The starting design was a nanobody (VHH) modelled against a Cu-Zn superoxide dismutase from Thermodesulfobacteriota. All structures and binding effects described here came from computation rather than measurement.

Target sequence: MHLKSLFAVGCTLTLLTAAGNAAGQEKAGAVATLTGTEGKGFGTVSFTEGPHGLLLEADLENLPPGTLAFHLHATGACSPDFKAAGGHLNPTNKKHGVLAAEGPHLGDMPNIHVPPSGKVQFELFLPDLNLDKGENQLLDQDGTSVIIHKQSDDYKTDPAGGAGDRIACGVVKK

Starting design: QVQLQESGGGLVQAGGSLRLSCAASGSTRSLIFEGWYRQAPGKQREFVAISFGRIIMIAGSVKGRFTISRDNAKNTVYLQMNSLEPEDTAVYYCNVGTIDGDYWGQGTQVTVSA

The two are predicted to dock like this:
């Protein structure tokens, strides 16, 4: 739910059918808080479940400028060196890359484009993912993590698009 | 090879709307992602909206105002731009991706006056 600004000023009549909400926080079903290997904060990625998939919302900061790979990884662990996150989320055993004939991984996402400020905000609609039920769950027994890489994803080269080192990681948690 | 033809740019007053079109021709059977980027004077090109397989990605700065869509019969991707602000003034570029690489349009100017 979101109320329009004008209704909030004079709308004593519209609240009878809507549950009271704390400022949109009820919409997020899970959040990943991204940190670097030395504890630097990089912001958050939240997941909201809808009837047709997940809405991912990112509010990121302190990132190096440029084009960086952004992926979901198959294990909900970031310690000790982000290798604990495993490979890309890939329940159907495909190859990496949306531009690869035998791809993509379920966790393969568009690159993010970080401006000089180091701050980037975006949303993704993920039509084939579910949070914790049905097929293609993020919160199965292994969990899921969000990883940002140092370099861009070439969208084609198995297993990680040539994206280089993992510079930020956050475990997806309810 | 893929060729891209952008259209729909122009001058509009703040609060107005524009619809950009990007028609793809050539070897279009392998189109996999399509998107819009923009570049304002003196700034780096920035992402606006991408259709990436079935995933839709929208920049936070245009969330709730811009919508990306596609007409598969015409191989055309659209950017519907509502509630335009002067900060949206930029050259808008269409980008499409194929197995053989990605392609960029020449850009279309959008100018939003106060």
């Amino acid at each position: 739910m979101h109320l329009k600004s004008l209704f909030a000023v004079g709308c004593t009549l519209t609240l009878l059918t809507a549950a009271g909400n704390a400022a949109g926080q009820e919409k997020a079903g899970a959040v990943a808080t991204l940190t670097g290997t030395e504890g630097k904060g990089f912001g958050t990625v939240s997941f909201t479940e809808g009837p047709h998939g997940l809405l991912l919302e990112a509010d990121l900061e302190n990132l190096p400028p440029g084009t960086l790979a952004f992926h979901l990884h198959a294990t909900g662990a970031c310690s000790p060196d982000f290798k604990a996150a495993g490979g890309h989320l890939n329940p159907t055993n495909k190859k990496h890359g949306v531009l690869a004939a035998e791809g993509p991984h379920l966790g393969d996402m568009p690159n993010i484009h970080v401006p000089p400020s180091g701050k980037v905000q975006f949303e993704l609609f993920l039509p084939d993912l579910n949070l914790d039920k049905g097929e293609n769950q993020l919160l199965d027994q292994d969990g899921t993590s969000v990883i940002i890489h140092k370099q861009s994803d070439d969208y084609k080269t198995d297993p990680a698009g040539g994206a280089g080192d993992r510079i930020a990681c956050g475990v997806v948690k309810k | 090879q893929v060729q891209l033809q952008e259209s729909g740019g122009g001058l509009v007053q703040a609060g107005g709307s524009l619809r950009l079109s990007c028609a793809a021709s050539g070897s279009t059977r392998s189109l996999i992602f399509e998107g819009w980027y923009r570049q304002a004077p003196g700034k780096q090109r920035e992402f606006v909206a991408i259709s990436f397989g079935r995933i839709i990605m929208i920049a936070g700065s245009v969330k709730g105002r811009f919508t990306i869509s596609r007409d598969n019969a015409k191989n055309t991707v659209y950017l519907q731009m509502n509630s335009l602000e002067p900060e949206d003034t930029a050259v808008y570029y269409c980008n499409v991706g194929t197995i053989d690489g990605d392609y960029w349009g020449q850009g279309t100017q959008v100018t939003v006056s106060a």

Numbering runs sequentially along each chain, not by an antibody scheme, and residues belong to the binder unless marked as the target's.

CDR2 lay along a target strand, with I56, I58 and framework G60 making backbone hydrogen bonds to target F125, E123 and Q121, respectively. F52, I55 and M57 covered a largely hydrophobic surface around target P110, while I32 and F33 in CDR1 rested against target L99. R54 formed a salt bridge with target D128, as did framework K63 with target E57 and E123. Framework Y37 and F47 met target H113, and the backbone of I99 in CDR3 hydrogen-bonded to target K156. Each trial modified the best design so far, termed the incumbent.

## Trial 1: R54F/I58R

The R54F/I58R variant's predicted affinity was far lower than the starting design's. No reliable complex emerged, leaving the new contacts unknown. Phenylalanine could not preserve the salt bridge to target D128, and arginine may have disturbed the strand pairing at target E123, but these effects were not separated.

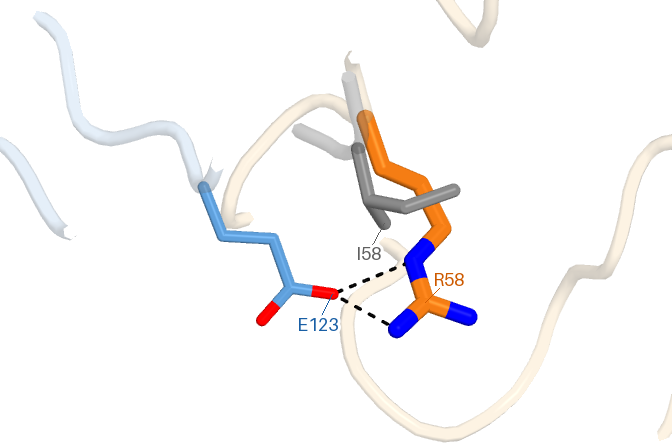
I58R beside target E123, with the old side chain gray, the new one orange and target residues blue. Here and below, any dashes link polar atoms that lie close in one sampled model; the text goes by what most predictions agree on, which may be fewer bonds.

## Trial 2: F52V/T98S

With F52V/T98S, the nanobody was expected to bind worse than the incumbent. F52 had touched target V98, M109, P110 and Y155, whereas valine reached only target V98 and P110. CDR3 position 98 merely grazed target L99 before and after, so losing the aromatic ring was the likelier cause.

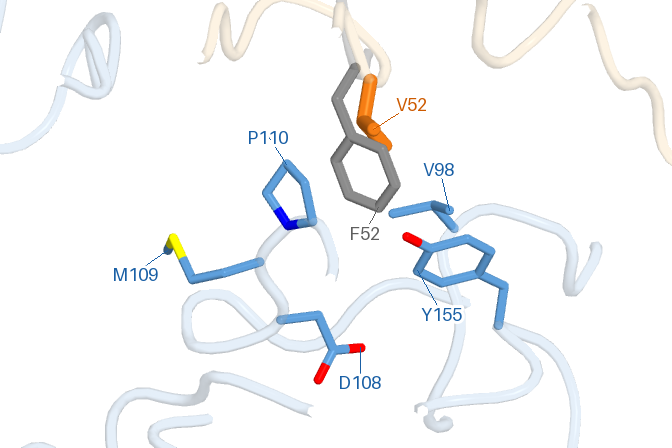
F52V among target V98, M109, P110 and Y155.

## Trial 3: F52L/I99F

The computed outcome of F52L/I99F was a loss in binding. Like valine, L52 retained only target V98 and P110, and I55 also lost contact with target M109. F99 lay against target L99 and A100 but lacked the hydrogen bond to target K156. Either change could have contributed.

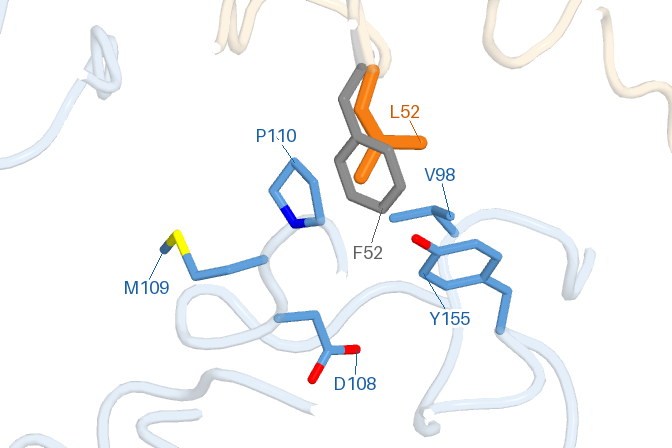
F52L with target V98, M109, P110 and Y155.

## Trial 4: R54W/I56M

As a variant of the incumbent, R54W/I56M was predicted to be a much weaker binder. It could not be placed reliably on the target. R54 had rested on target P127 and paired with target D128, a site that may disfavor a bulky neutral ring, although methionine opposite target F125 could also have mattered.

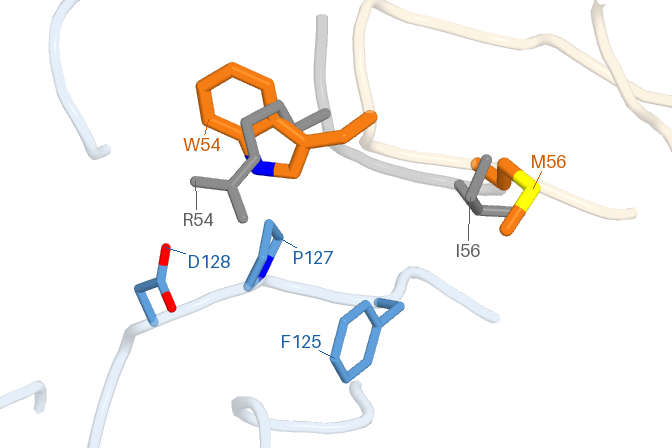
R54W/I56M near target F125, P127 and D128.

## Trial 5: R54K/I58L

The modelled affinity of R54K/I58L was higher than the incumbent's, and both changes were carried forward. K54 stayed against target P127 but lacked the salt bridge to target D128. L58 kept the backbone bond to target E123 and added packing against it. That packing may have helped, and the salt bridge appeared dispensable here.

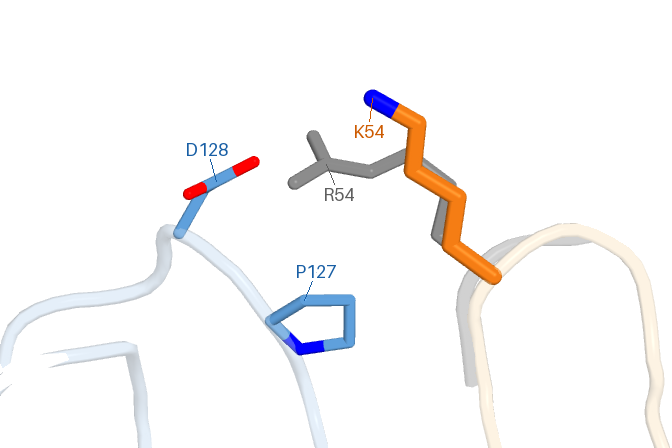
R54K beside target P127 and D128.

## Trial 6: I56A/I99L

Once I56A/I99L was introduced, predicted binding was far worse. No dependable bound structure was obtained. Both original residues had hydrogen-bonded through their backbones, to target F125 and K156 respectively, so the contacts offered no direct explanation. Alanine favors strands less than isoleucine does and may have loosened CDR2.

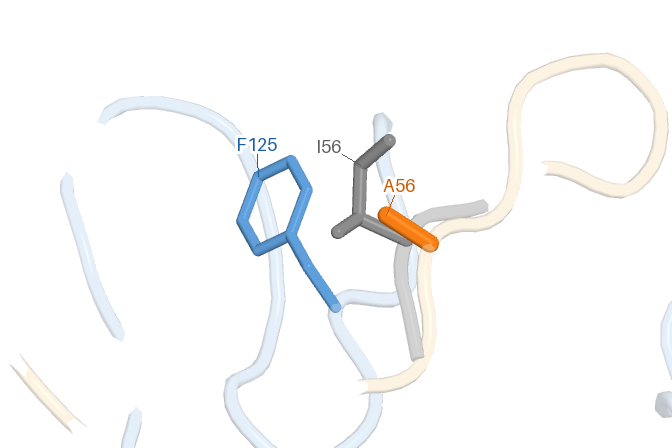
I56A opposite target F125.

## Trial 7: I55F/I56S

The result of I55F/I56S was a large loss in modelled engagement, with the binding geometry unresolved. I55 had fitted against target M109, P110 and L126, where phenylalanine might have been too bulky. Alternatively, serine might have weakened the strand paired with target F125.

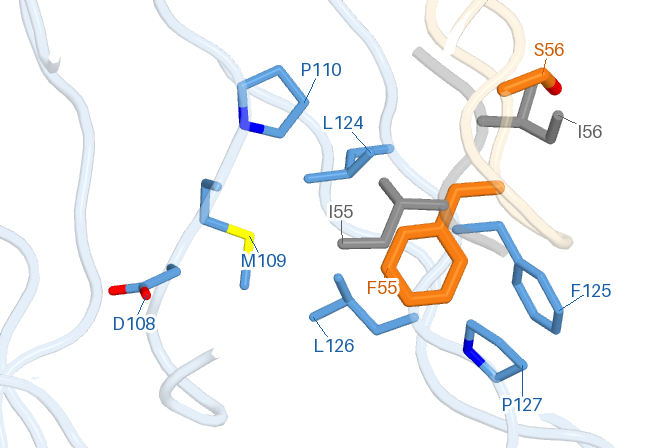
I55F/I56S with target M109, P110, L124, F125 and L126.

## Trial 8: M57I/A59G

M57I/A59G made a much weaker predicted binder than the incumbent, and its placement was uncertain. M57 had reached target P110, I112, F122 and L124, whereas A59 only brushed target Q121 and F122. Branched isoleucine may have fitted that hydrophobic site poorly, and glycine may have added unfavorable flexibility.

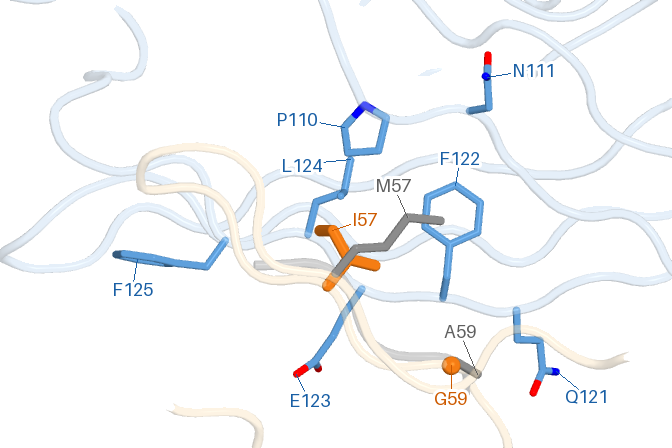
M57I/A59G, laid onto the earlier design's pose, near target P110, Q121, F122 and L124.

## Trial 9: M57L

Compared with the incumbent, M57L had far lower computed affinity. This change alone left no trustworthy complex. Because leucine is also hydrophobic and similar in size, the site between target P110, I112, F122 and L124 probably depended on methionine's longer, flexible, unbranched chain.

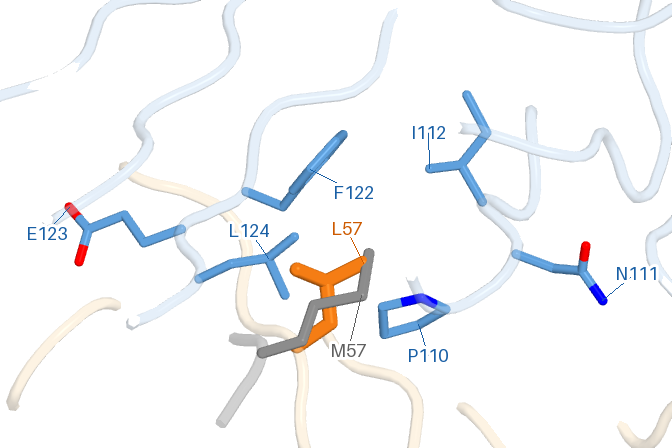
M57L among target P110, I112, F122 and L124.

## Trial 10: F52Y/L58V

With F52Y/L58V, the nanobody was expected to bind far worse. Its new contacts could not be assigned. Tyrosine added a hydroxyl to the ring facing target V98, M109, P110 and Y155, while valine shortened the side chain lying on target E123. The trial could not distinguish their contributions.

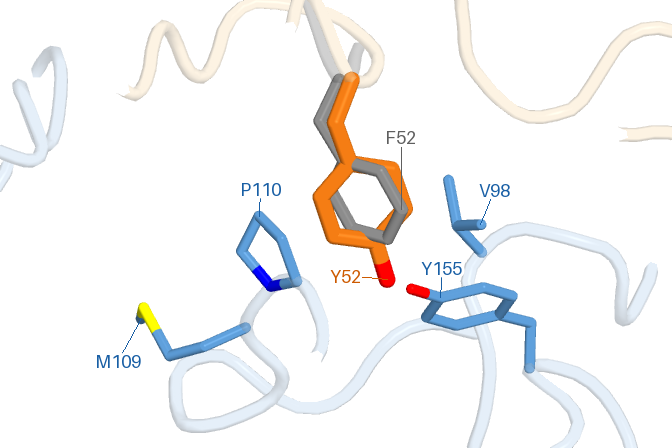
F52Y near target V98, M109, P110 and Y155.

## Trial 11: I32T/L58I

The predicted outcome of I32T/L58I was improved binding, and the variant became the incumbent. T32 only skimmed target V98 and L99, on which isoleucine had packed. Position 58, restored to its starting residue, kept its backbone bond to target E123 with less packing. Meanwhile, K54 gained a salt bridge to target D128. That bridge may have contributed, since contacts at the changed positions did not explain the gain.

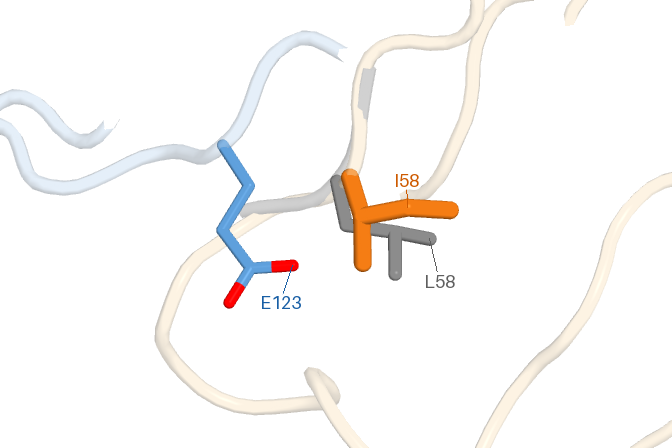
L58I beside target E123.

## Trial 12: I55V/I99V

As a variant of the incumbent, I55V/I99V was modelled as a much weaker binder. V55 retained target P110 and L126 but lost target M109 and L124. I99 had packed against target L99 and K156 and hydrogen-bonded to the latter, whereas valine scarcely reached either. Shortening these side chains probably loosened the fit at one or both sites.

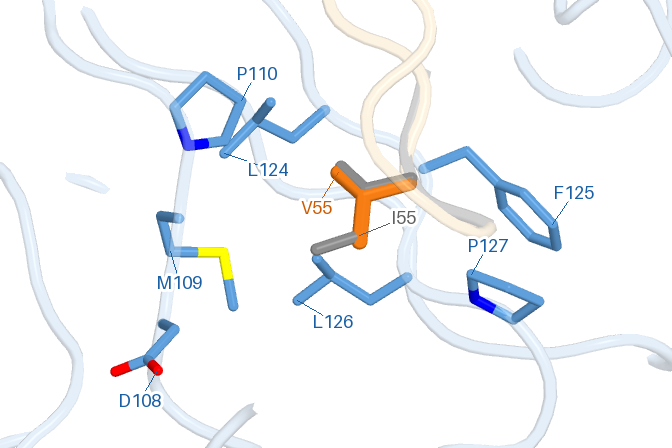
I55V with target M109, P110, L124 and L126.

## Trial 13: F33I

The F33I variant's predicted affinity was higher than the incumbent's, and the change was retained. Isoleucine preserved the contacts with target L99 and Y155 and added one with target V98. A compact, branched side chain apparently suited this hydrophobic loop surface better than a flat ring.

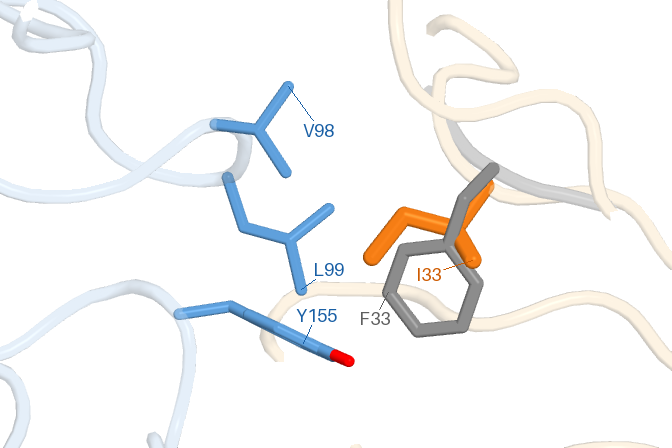
F33I among target V98, L99 and Y155.

## Trial 14: F52Y

With F52Y alone, the nanobody was expected to bind about equally well, and the incumbent stood. Y52 still touched target V98 and hydrogen-bonded to its backbone, but no longer packed against target M109, P110 or Y155. I33 shifted its contact from target V98 to target P110. The new interactions may have offset those lost, suggesting that the trial 10 result involved L58V or the different sequence background.

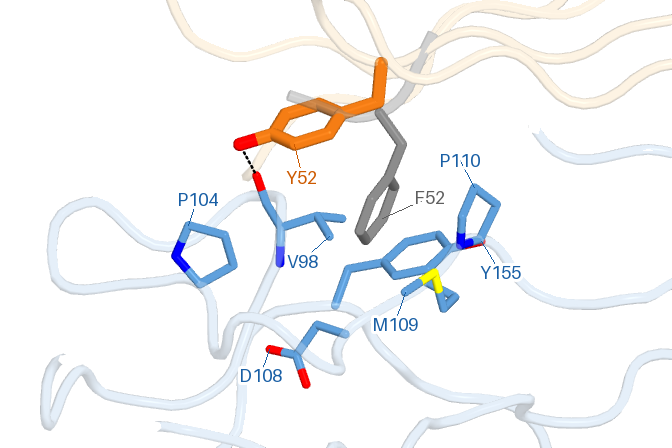
F52Y with target V98, M109, P110 and Y155.

## Trial 15: G53P/A59G

The computed effect of G53P/A59G was a loss in binding. Proline pressed against target V98, which glycine had only grazed, but neighboring K54 lost its packing on target P127. Position 59 remained marginally in contact with target Q121 and F122. Stiffening CDR2 at one point or loosening it at the other may have outweighed the added contact.

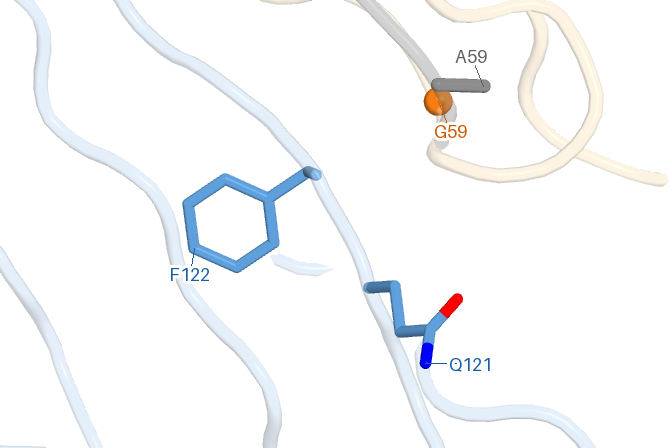
A59G near target Q121 and F122.

## Trial 16: I56L/I99R

I56L/I99R was predicted to be about as effective a binder as the incumbent and was not adopted. L56 maintained the backbone pairing with target F125. R99 kept its backbone bond to target K156, and both packed against target L99 and hydrogen-bonded to that residue's backbone. These extra contacts brought no evident net benefit.

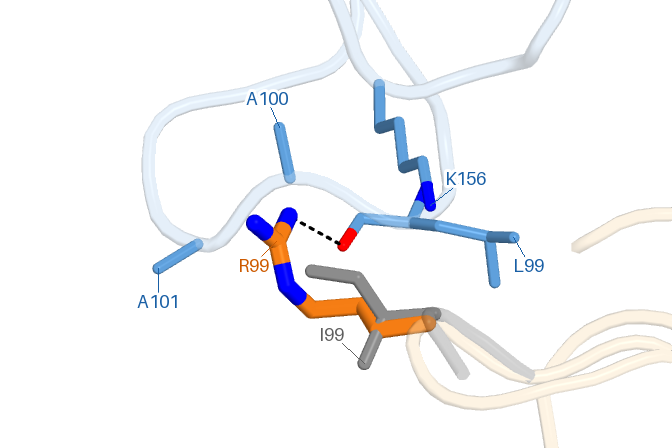
I99R beside target L99, A100, A101 and K156.

## Final design and target preferences

The best design was that of trial 13, which differed from the start by I32T/F33I/R54K. Its predicted binding was far better than the starting design's, and its interface was modelled with confidence.

Final design: QVQLQESGGGLVQAGGSLRLSCAASGSTRSLTIEGWYRQAPGKQREFVAISFGKIIMIAGSVKGRFTISRDNAKNTVYLQMNSLEPEDTAVYYCNVGTIDGDYWGQGTQVTVSA

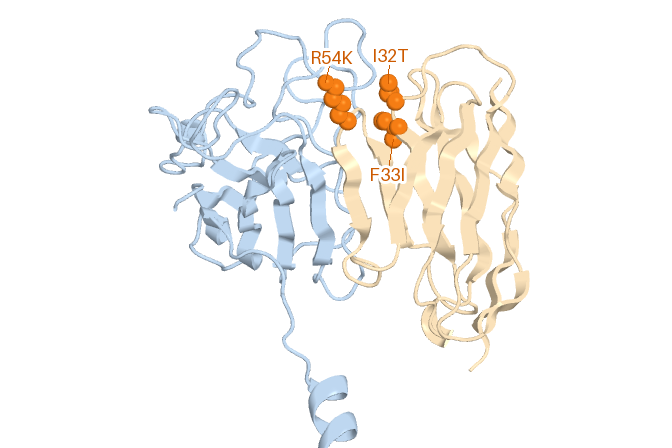
The final complex, with the target pale blue, the binder pale orange and side chains that differ from the start as orange spheres.

The predictions favored a binder strand paired through positions 56, 58 and 60 with target F125, E123 and Q121. Isoleucine or leucine was accommodated at 56 and 58. Around target P110, they favored methionine at 57, isoleucine at 55 and an aromatic ring at 52, with isoleucine at 33 against target V98, L99 and Y155. Lysines at 54 and 63 complemented target D128 and E57, while position 99 held its backbone bond to target K156 as either isoleucine or arginine. Close hydrophobic packing at 32 appeared unnecessary.

The clearest thing to avoid was a branched replacement for M57. Aromatic residues at 54, aliphatic residues at 52, resizing at 55, small residues at 56, and proline at 53 or glycine at 59 also accompanied weaker predicted binding, although each was tested only alongside another change.